The surface this nanobody covers is a patch of strands and loops on a peptidase metallopeptidase domain-containing protein from an unclassified Okeania. It mixes acidic side chains, exposed backbone and hydrophobic residues.

Target sequence: MYDILSGYTWDDIGVTYGFNTNVPIEMREKFHKAADDITGKTRLTLTESPTPDIFIGFADTQGFLALAHYPGEFLISGDIFLSPELLQQPERYQDFVVIHEFGHALGLGHTDRQDSVMTDNLTGMGVEQMSTQLTPLDTWAIETSYRDIVG

Starting nanobody: QVQLVESGGGSVQAGGSLRLSCAASGNRPKLYSMGWFRQGPGKEREGVASINIRLGTKYYTDSVKGRFTISQDNAKNTIYLQMNSLKPEDTAMYFCAGLVNIDGEELDPEDYDYWGRGTQVTVSS

Here is the predicted structure of the unmutated complex.
């Protein structure tokens, strides 16, 4: 599953995230839940901060529900932009999108495997079949990507 | 750490134009905003223009609105200040600065965390 391994990473296992003022509390709670899941299953620690690595905000994504940038040295690297249309989706789909975008902001690419939060293959999947927590493949991908990163 | 390097300063006659550049390097902490500040002889450092580099929102002090334009090139981690219709009152040392805290005020120099060494702009009549 080398597509899921992009090669981009943060240079620390402590990674921070934060929100633009226009992100409502309910959506922030979904990101916190995803961050807690990642922190609990991997060597990464995701913590909210007023000086975030990963900046999360609503913006016009031109038909996409969300858009994330890989870690890197560009000023916008790691940022997650959300469409207001995401709030109109079923709760589980919102949870899937949230952890999926965190995956990108941590350096994970797509996989066609449906047992991953990083799947780009939703063929035949109902909302109840979407992964909303890291799966073993996702956990392996993060641990592999960050194995040489020292905290 | 973040490092900021300005360029493009110089001398120009009133009515002229200059373009300042500021390149950022370093990967953490990430900048939330970048901006231009200036300090004239015997004066306090004041905000000129800033840009939220994540959202693209631009801020200007009143005395430069319509004459100065801030912009960014994310591929080069660089911001620019295009200064048109320059006046002798614009004479100052111009500093590039970076703000990391998302609660910081965009034109308040006390909220900025990283500073360049400055580039002189001199406008003669």

Numbering runs sequentially along each chain, without an antibody scheme. All structures and binding effects here are model predictions, and experiments might disagree. Each trial is compared with the reference, the best design up to that point.

## Trial 1: Leu31Ile + Arg54Ile

The binder's Leu31, in CDR1, only grazes target Leu75. Arg54, in CDR2, lies against target Phe55, forms a salt bridge with Asp79 and hydrogen-bonds to the Leu75 backbone. The predicted effect on binding is strongly negative. No reliable complex emerges, plausibly because isoleucine can make neither of arginine's polar interactions.

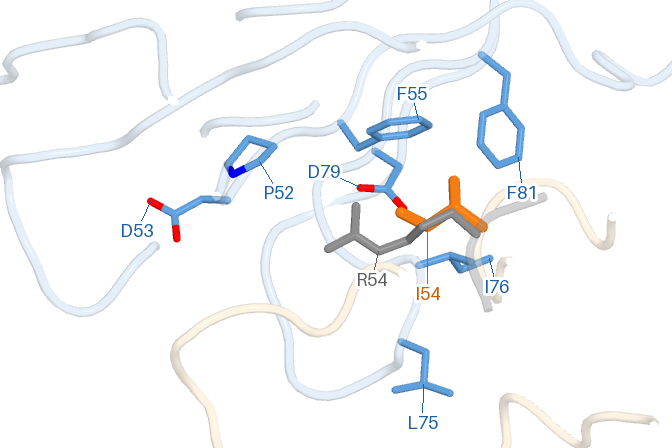
Arg54Ile near target Phe55, Leu75 and Asp79, with the old side chain gray, the new one orange and target residues blue. Each close-up shows one of several predicted models, with close polar atoms joined by dashes; the discussion ignores those that don't recur across predictions.

## Trial 2: Val100Ile + Asp103Tyr

In CDR3, Val100 rests on target Thr51, while Asp103 brushes Pro50. With these changes, the binder is predicted to bind more strongly, and it becomes the reference. Ile100 keeps the Thr51 contact, and Tyr103 settles against Pro50. Aromatic rings pack well on proline, which may help, though either change could be responsible.

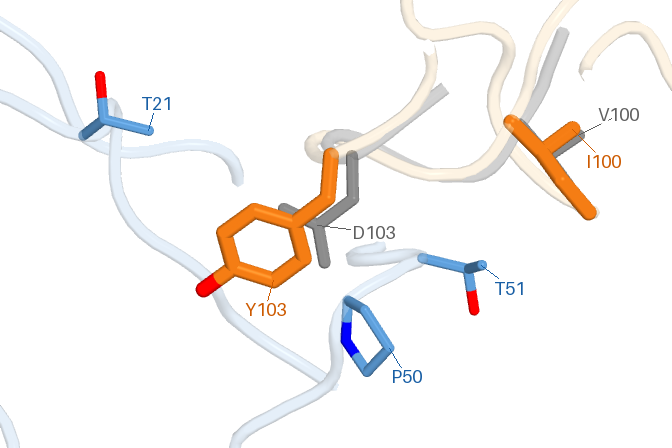
Val100Ile + Asp103Tyr beside target Pro50 and Thr51.

## Trial 3: Ile53Leu + Arg54Phe

The binder's Ile53 leans on target Leu75, and its neighbor Arg54 pairs with Asp79. Predicted affinity falls sharply. Leu53 stays on Leu75, and Phe54 touches a broad patch including target Phe55, Ala59 and Phe81. However, position 54 loses its salt bridge and hydrogen bond, and two CDR1 hydrogen bonds also disappear. Extra hydrophobic contact seems a poor substitute.

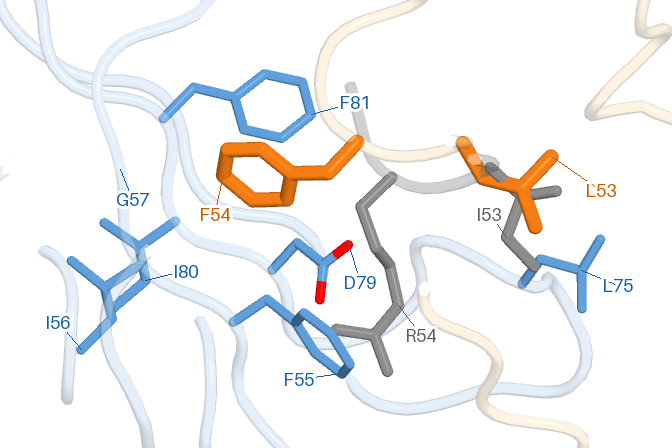
Ile53Leu + Arg54Phe among target Phe55, Leu75, Asp79 and Phe81.

## Trial 4: Ile100Phe + Ile102Val

The binder's Ile100 sits on target Thr51. Ile102 nestles against Pro50, Pro52 and Phe55, and makes a backbone-to-backbone hydrogen bond with Pro50. The variant is predicted to be a much poorer binder than the reference. Both new residues keep the same partners, so the contacts do not explain the drop.

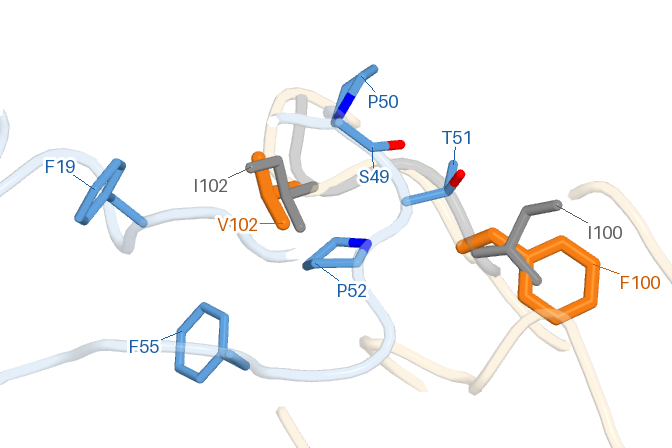
Ile100Phe + Ile102Val near target Pro50, Thr51, Pro52 and Phe55.

## Trial 5: Asn101Asp + Asp108Glu

In CDR3, Asn101 skims target Pro50 and Thr51, and Asp108 has no lasting contact. The computed effect on binding is negative. The new residues hardly engage the target either, but Ile102 leaves Pro52, Tyr103 leaves Pro50, and the binder's Lys30 loses a hydrogen bond. Added negative charge facing an acidic target may unsettle the loops.

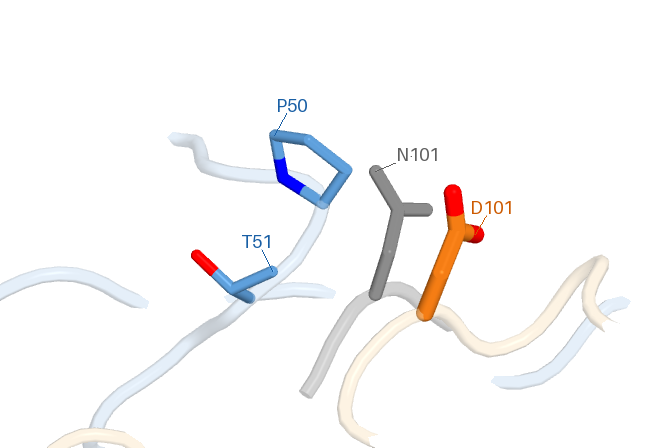
Asn101Asp beside target Pro50 and Thr51.

## Trial 6: Arg28Trp + Tyr103Arg

Arg28, in CDR1, forms salt bridges with target Asp11 and Asp53 and hydrogen-bonds to the Gly14 backbone. Tyr103 covers target Pro50. So changed, the binder is expected to bind far less strongly. It has no dependable pose. Tryptophan cannot pair with the aspartates, and the ring on Pro50 is gone too, so both changes are suspects.

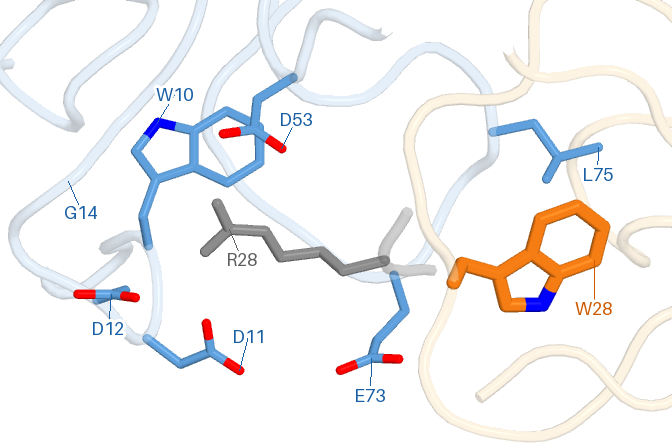
Arg28Trp near target Asp11, Gly14 and Asp53, with the variant overlaid on the reference pose.

## Trial 7: Arg28Leu + Tyr103Phe

The same binder residues change: Arg28, between the target's aspartates, and Tyr103, on its Pro50. Predicted affinity drops steeply. Again no convincing complex forms. Since phenylalanine preserves the ring at 103, the missing charge at 28 is the likelier cause.

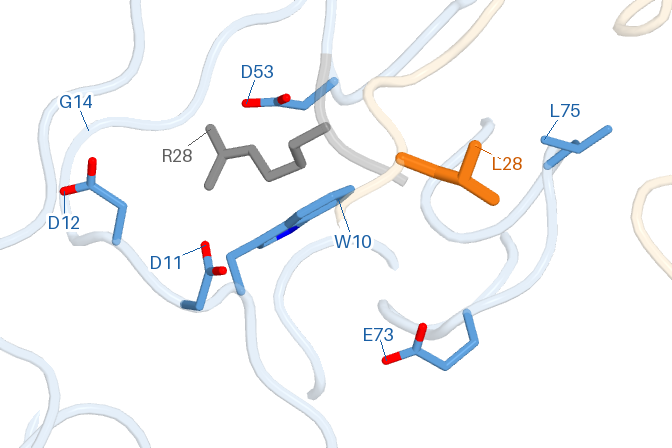
Arg28Leu near target Asp11, Gly14 and Asp53, with the variant superimposed on the reference pose.

## Trial 8: Tyr32Asn + Leu55Arg

Tyr32 in CDR1 and Leu55 in CDR2 both press against the target's Phe55. The variant is computed to be far weaker than the reference. Its placement on the target is uncertain. Making two neighbors of one hydrophobic ring polar at once may remove too much packing.

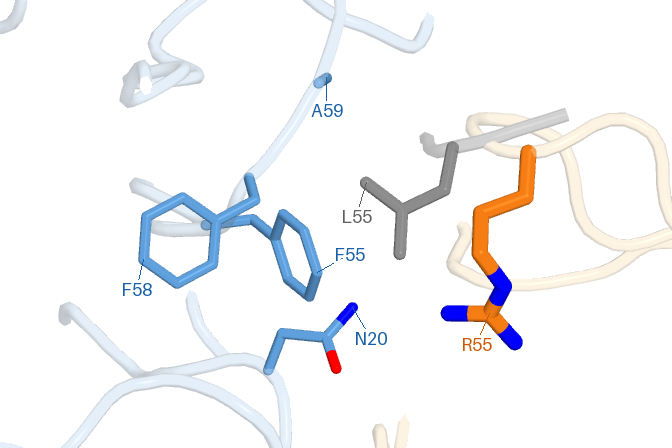
Leu55Arg near target Asn20, Phe55 and Ala59.

## Trial 9: Ile53Lys + Leu55Trp

The binder's Ile53 and Leu55 contact target Leu75 and Phe55, respectively. The modelled effect on binding is heavily negative. Lys53 still lies along Leu75, and Trp55 adds target Ala59 and Phe81. Meanwhile, the binder's Arg54 and framework Asn77 lose their hydrogen bonds to the target's Glu73–Leu75 backbone, suggesting that the larger side chains shift the fit.

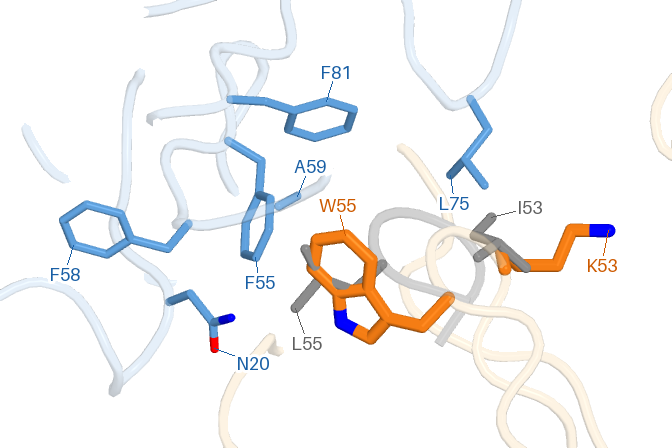
Ile53Lys + Leu55Trp near target Phe55, Ala59, Leu75 and Phe81.

## Trial 10: Arg28Ile + Lys30Val

The binder's Arg28 bridges target Asp11 and Asp53. Lys30, also in CDR1, pairs with target Asp79 and hydrogen-bonds to the backbone of Asp53, Leu75 and Ser77. Bearing these changes, the binder is predicted to bind much more weakly. No credible pose remains, probably because two short hydrocarbon side chains cannot sustain this polar network.

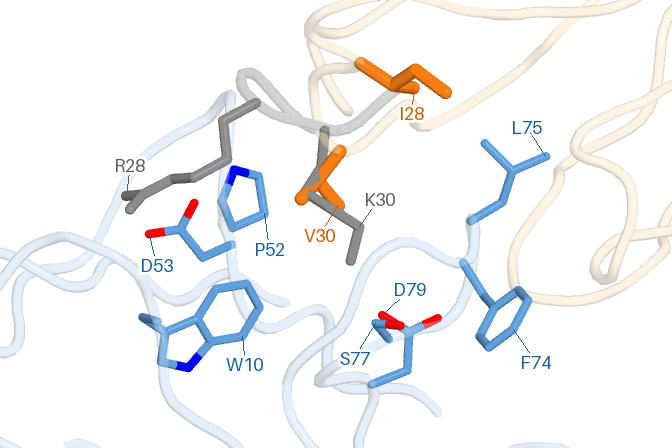
Arg28Ile + Lys30Val near target Asp53, Leu75, Ser77 and Asp79.

## Trial 11: Leu55Phe + Ile100Val

The binder's Leu55 touches target Phe55, and Ile100, here returned to its starting valine, touches Thr51. Computed affinity decreases greatly. The new phenylalanine adds contacts with target Asn20 and Ala59, and Val100 stays on Thr51. These contacts offer no clear explanation.

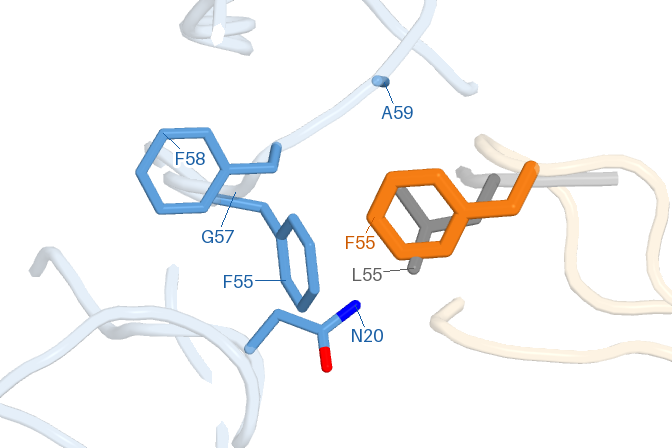
Leu55Phe beside target Asn20, Phe55 and Ala59.

## Trial 12: Lys30Ala + Ile102Glu

The binder's Lys30 ties target Asp79 to nearby backbone, while Ile102 fits against Pro50, Pro52 and Phe55. The predictions make this a far poorer binder than the reference. It finds no trustworthy pose. Alanine cannot reach lysine's partners, and glutamate brings charge to a hydrophobic spot; either could account for the result.

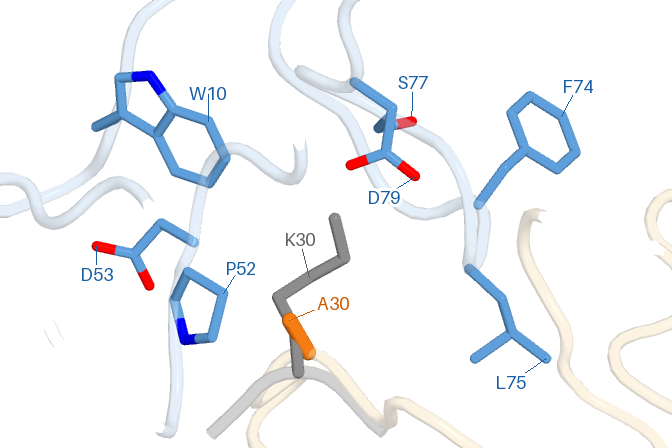
Lys30Ala near target Asp53, Ser77 and Asp79, with the variant laid over the reference pose.

## Trial 13: Lys30Arg + Ile53Val

The binder's Lys30 engages target Asp79 and the backbone of Asp53, Leu75 and Ser77, while Ile53 rests on Leu75. The predicted effect on binding is positive, making this the reference. Arg30 and Val53 retain those contacts, and Arg54 gains a hydrogen bond to the target's Asp53 backbone. Arginine's extra hydrogen-bond donors or valine's smaller size may allow a closer fit.

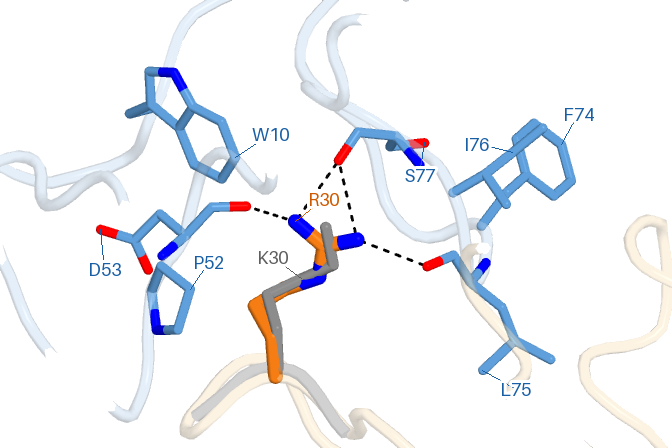
Lys30Arg among target Asp53, Leu75 and Ser77.

## Trial 14: Arg28Ile + Leu55Ala

In this reference, Arg28 pairs with target Asp12 and Asp53, and the binder's Leu55 still meets target Phe55. The changed binder is expected to bind much less tightly. Ile28 lies on target Leu75 instead of the aspartates, and Ala55 makes only glancing contacts. The lost salt bridges and thinner packing may both matter.

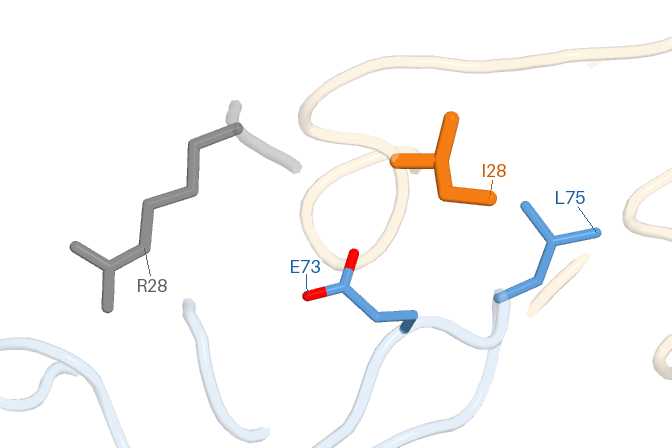
Arg28Ile near target Glu73 and Leu75, with the reference binder overlaid on the new pose.

## Trial 15: Val53Gly + Leu55Thr

The binder's Val53 and Leu55 flank Arg54, touching target Leu75 and Phe55. Modelled affinity declines sharply. Gly53 scarcely reaches Leu75, Thr55 has no stable contact, and Arg54 loses its hydrogen bonds to the backbone of target Pro52 and Asp53. The hydrophobic neighbors may help hold that arginine in place.

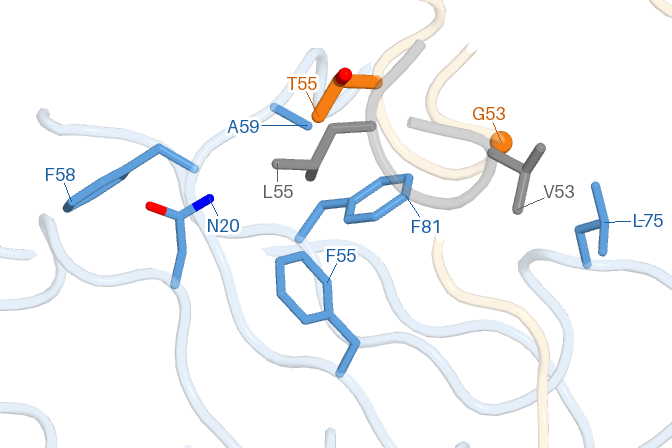
Val53Gly + Leu55Thr near target Phe55, Leu75 and Phe81.

## Trial 16: Tyr32Asn + Lys58Pro

The binder's Tyr32 lies against target Phe55, while Lys58, in CDR2, makes no persistent contact. The variant is predicted to bind better than the reference, and replaces it. Asn32 only grazes Phe55 and Pro58 stays clear of the target, so contacts do not explain the gain; proline may stiffen the binder locally. Tolerance of Asn32 here suggests that Leu55Arg was the greater problem in trial 8.

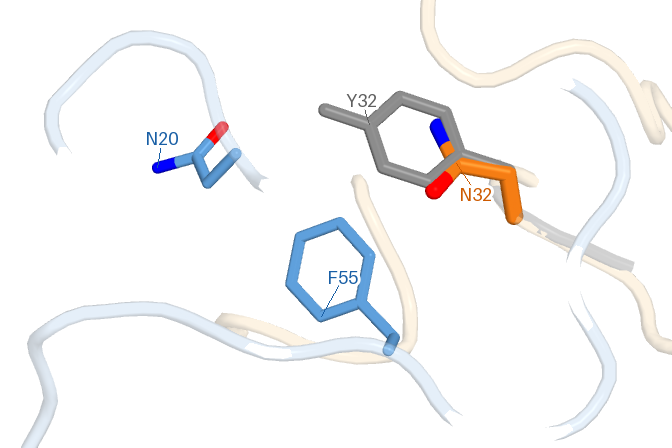
Tyr32Asn beside target Asn20 and Phe55.

## What the target wants

The best design comes from trial 16 and is predicted to bind far better than the start. It carries Lys30Arg + Tyr32Asn + Ile53Val + Lys58Pro + Val100Ile + Asp103Tyr, and its interface is modelled with confidence.

Final nanobody: QVQLVESGGGSVQAGGSLRLSCAASGNRPRLNSMGWFRQGPGKEREGVASINVRLGTPYYTDSVKGRFTISQDNAKNTIYLQMNSLKPEDTAMYFCAGLINIYGEELDPEDYDYWGRGTQVTVSS

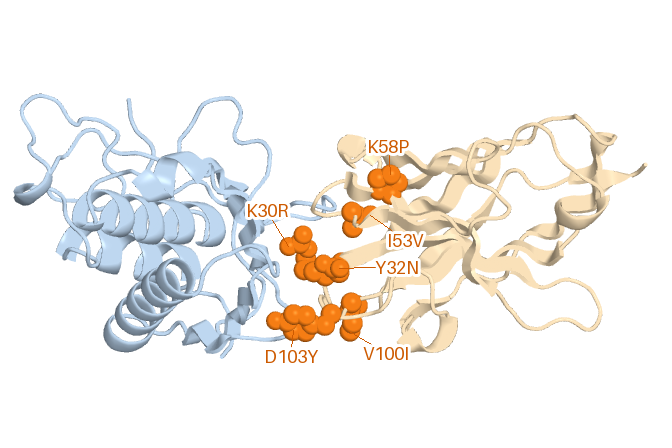
The whole final complex, with the target pale blue, the binder pale orange and side chains that differ from the start as orange spheres.

The predictions favor long, positively charged side chains at binder positions 28, 30 and 54. Arg28 serves target Asp11 and Asp53, Arg30 and Arg54 share Asp79, and all three hydrogen-bond to target backbone. Framework Asn77, never varied, adds bonds to the backbone of target Glu73 and Leu75.

Around this polar core, they favor moderately sized aliphatic residues: Val53 on target Leu75, Leu55 on Phe55, Ile100 on Thr51, and Ile102 against Pro50, Pro52 and Phe55. Tyr103 supplies a ring for target Pro50, whereas position 32 appears not to need one.

They disfavor uncharged replacements for the three basic residues, bulkier, smaller or polar replacements for the binder's Leu55, and acidic residues at 101 or 102. Because changes always came in pairs, each preference is an inference, but the pattern suggests that touching more of this target counts for less than preserving its salt bridges and backbone hydrogen bonds.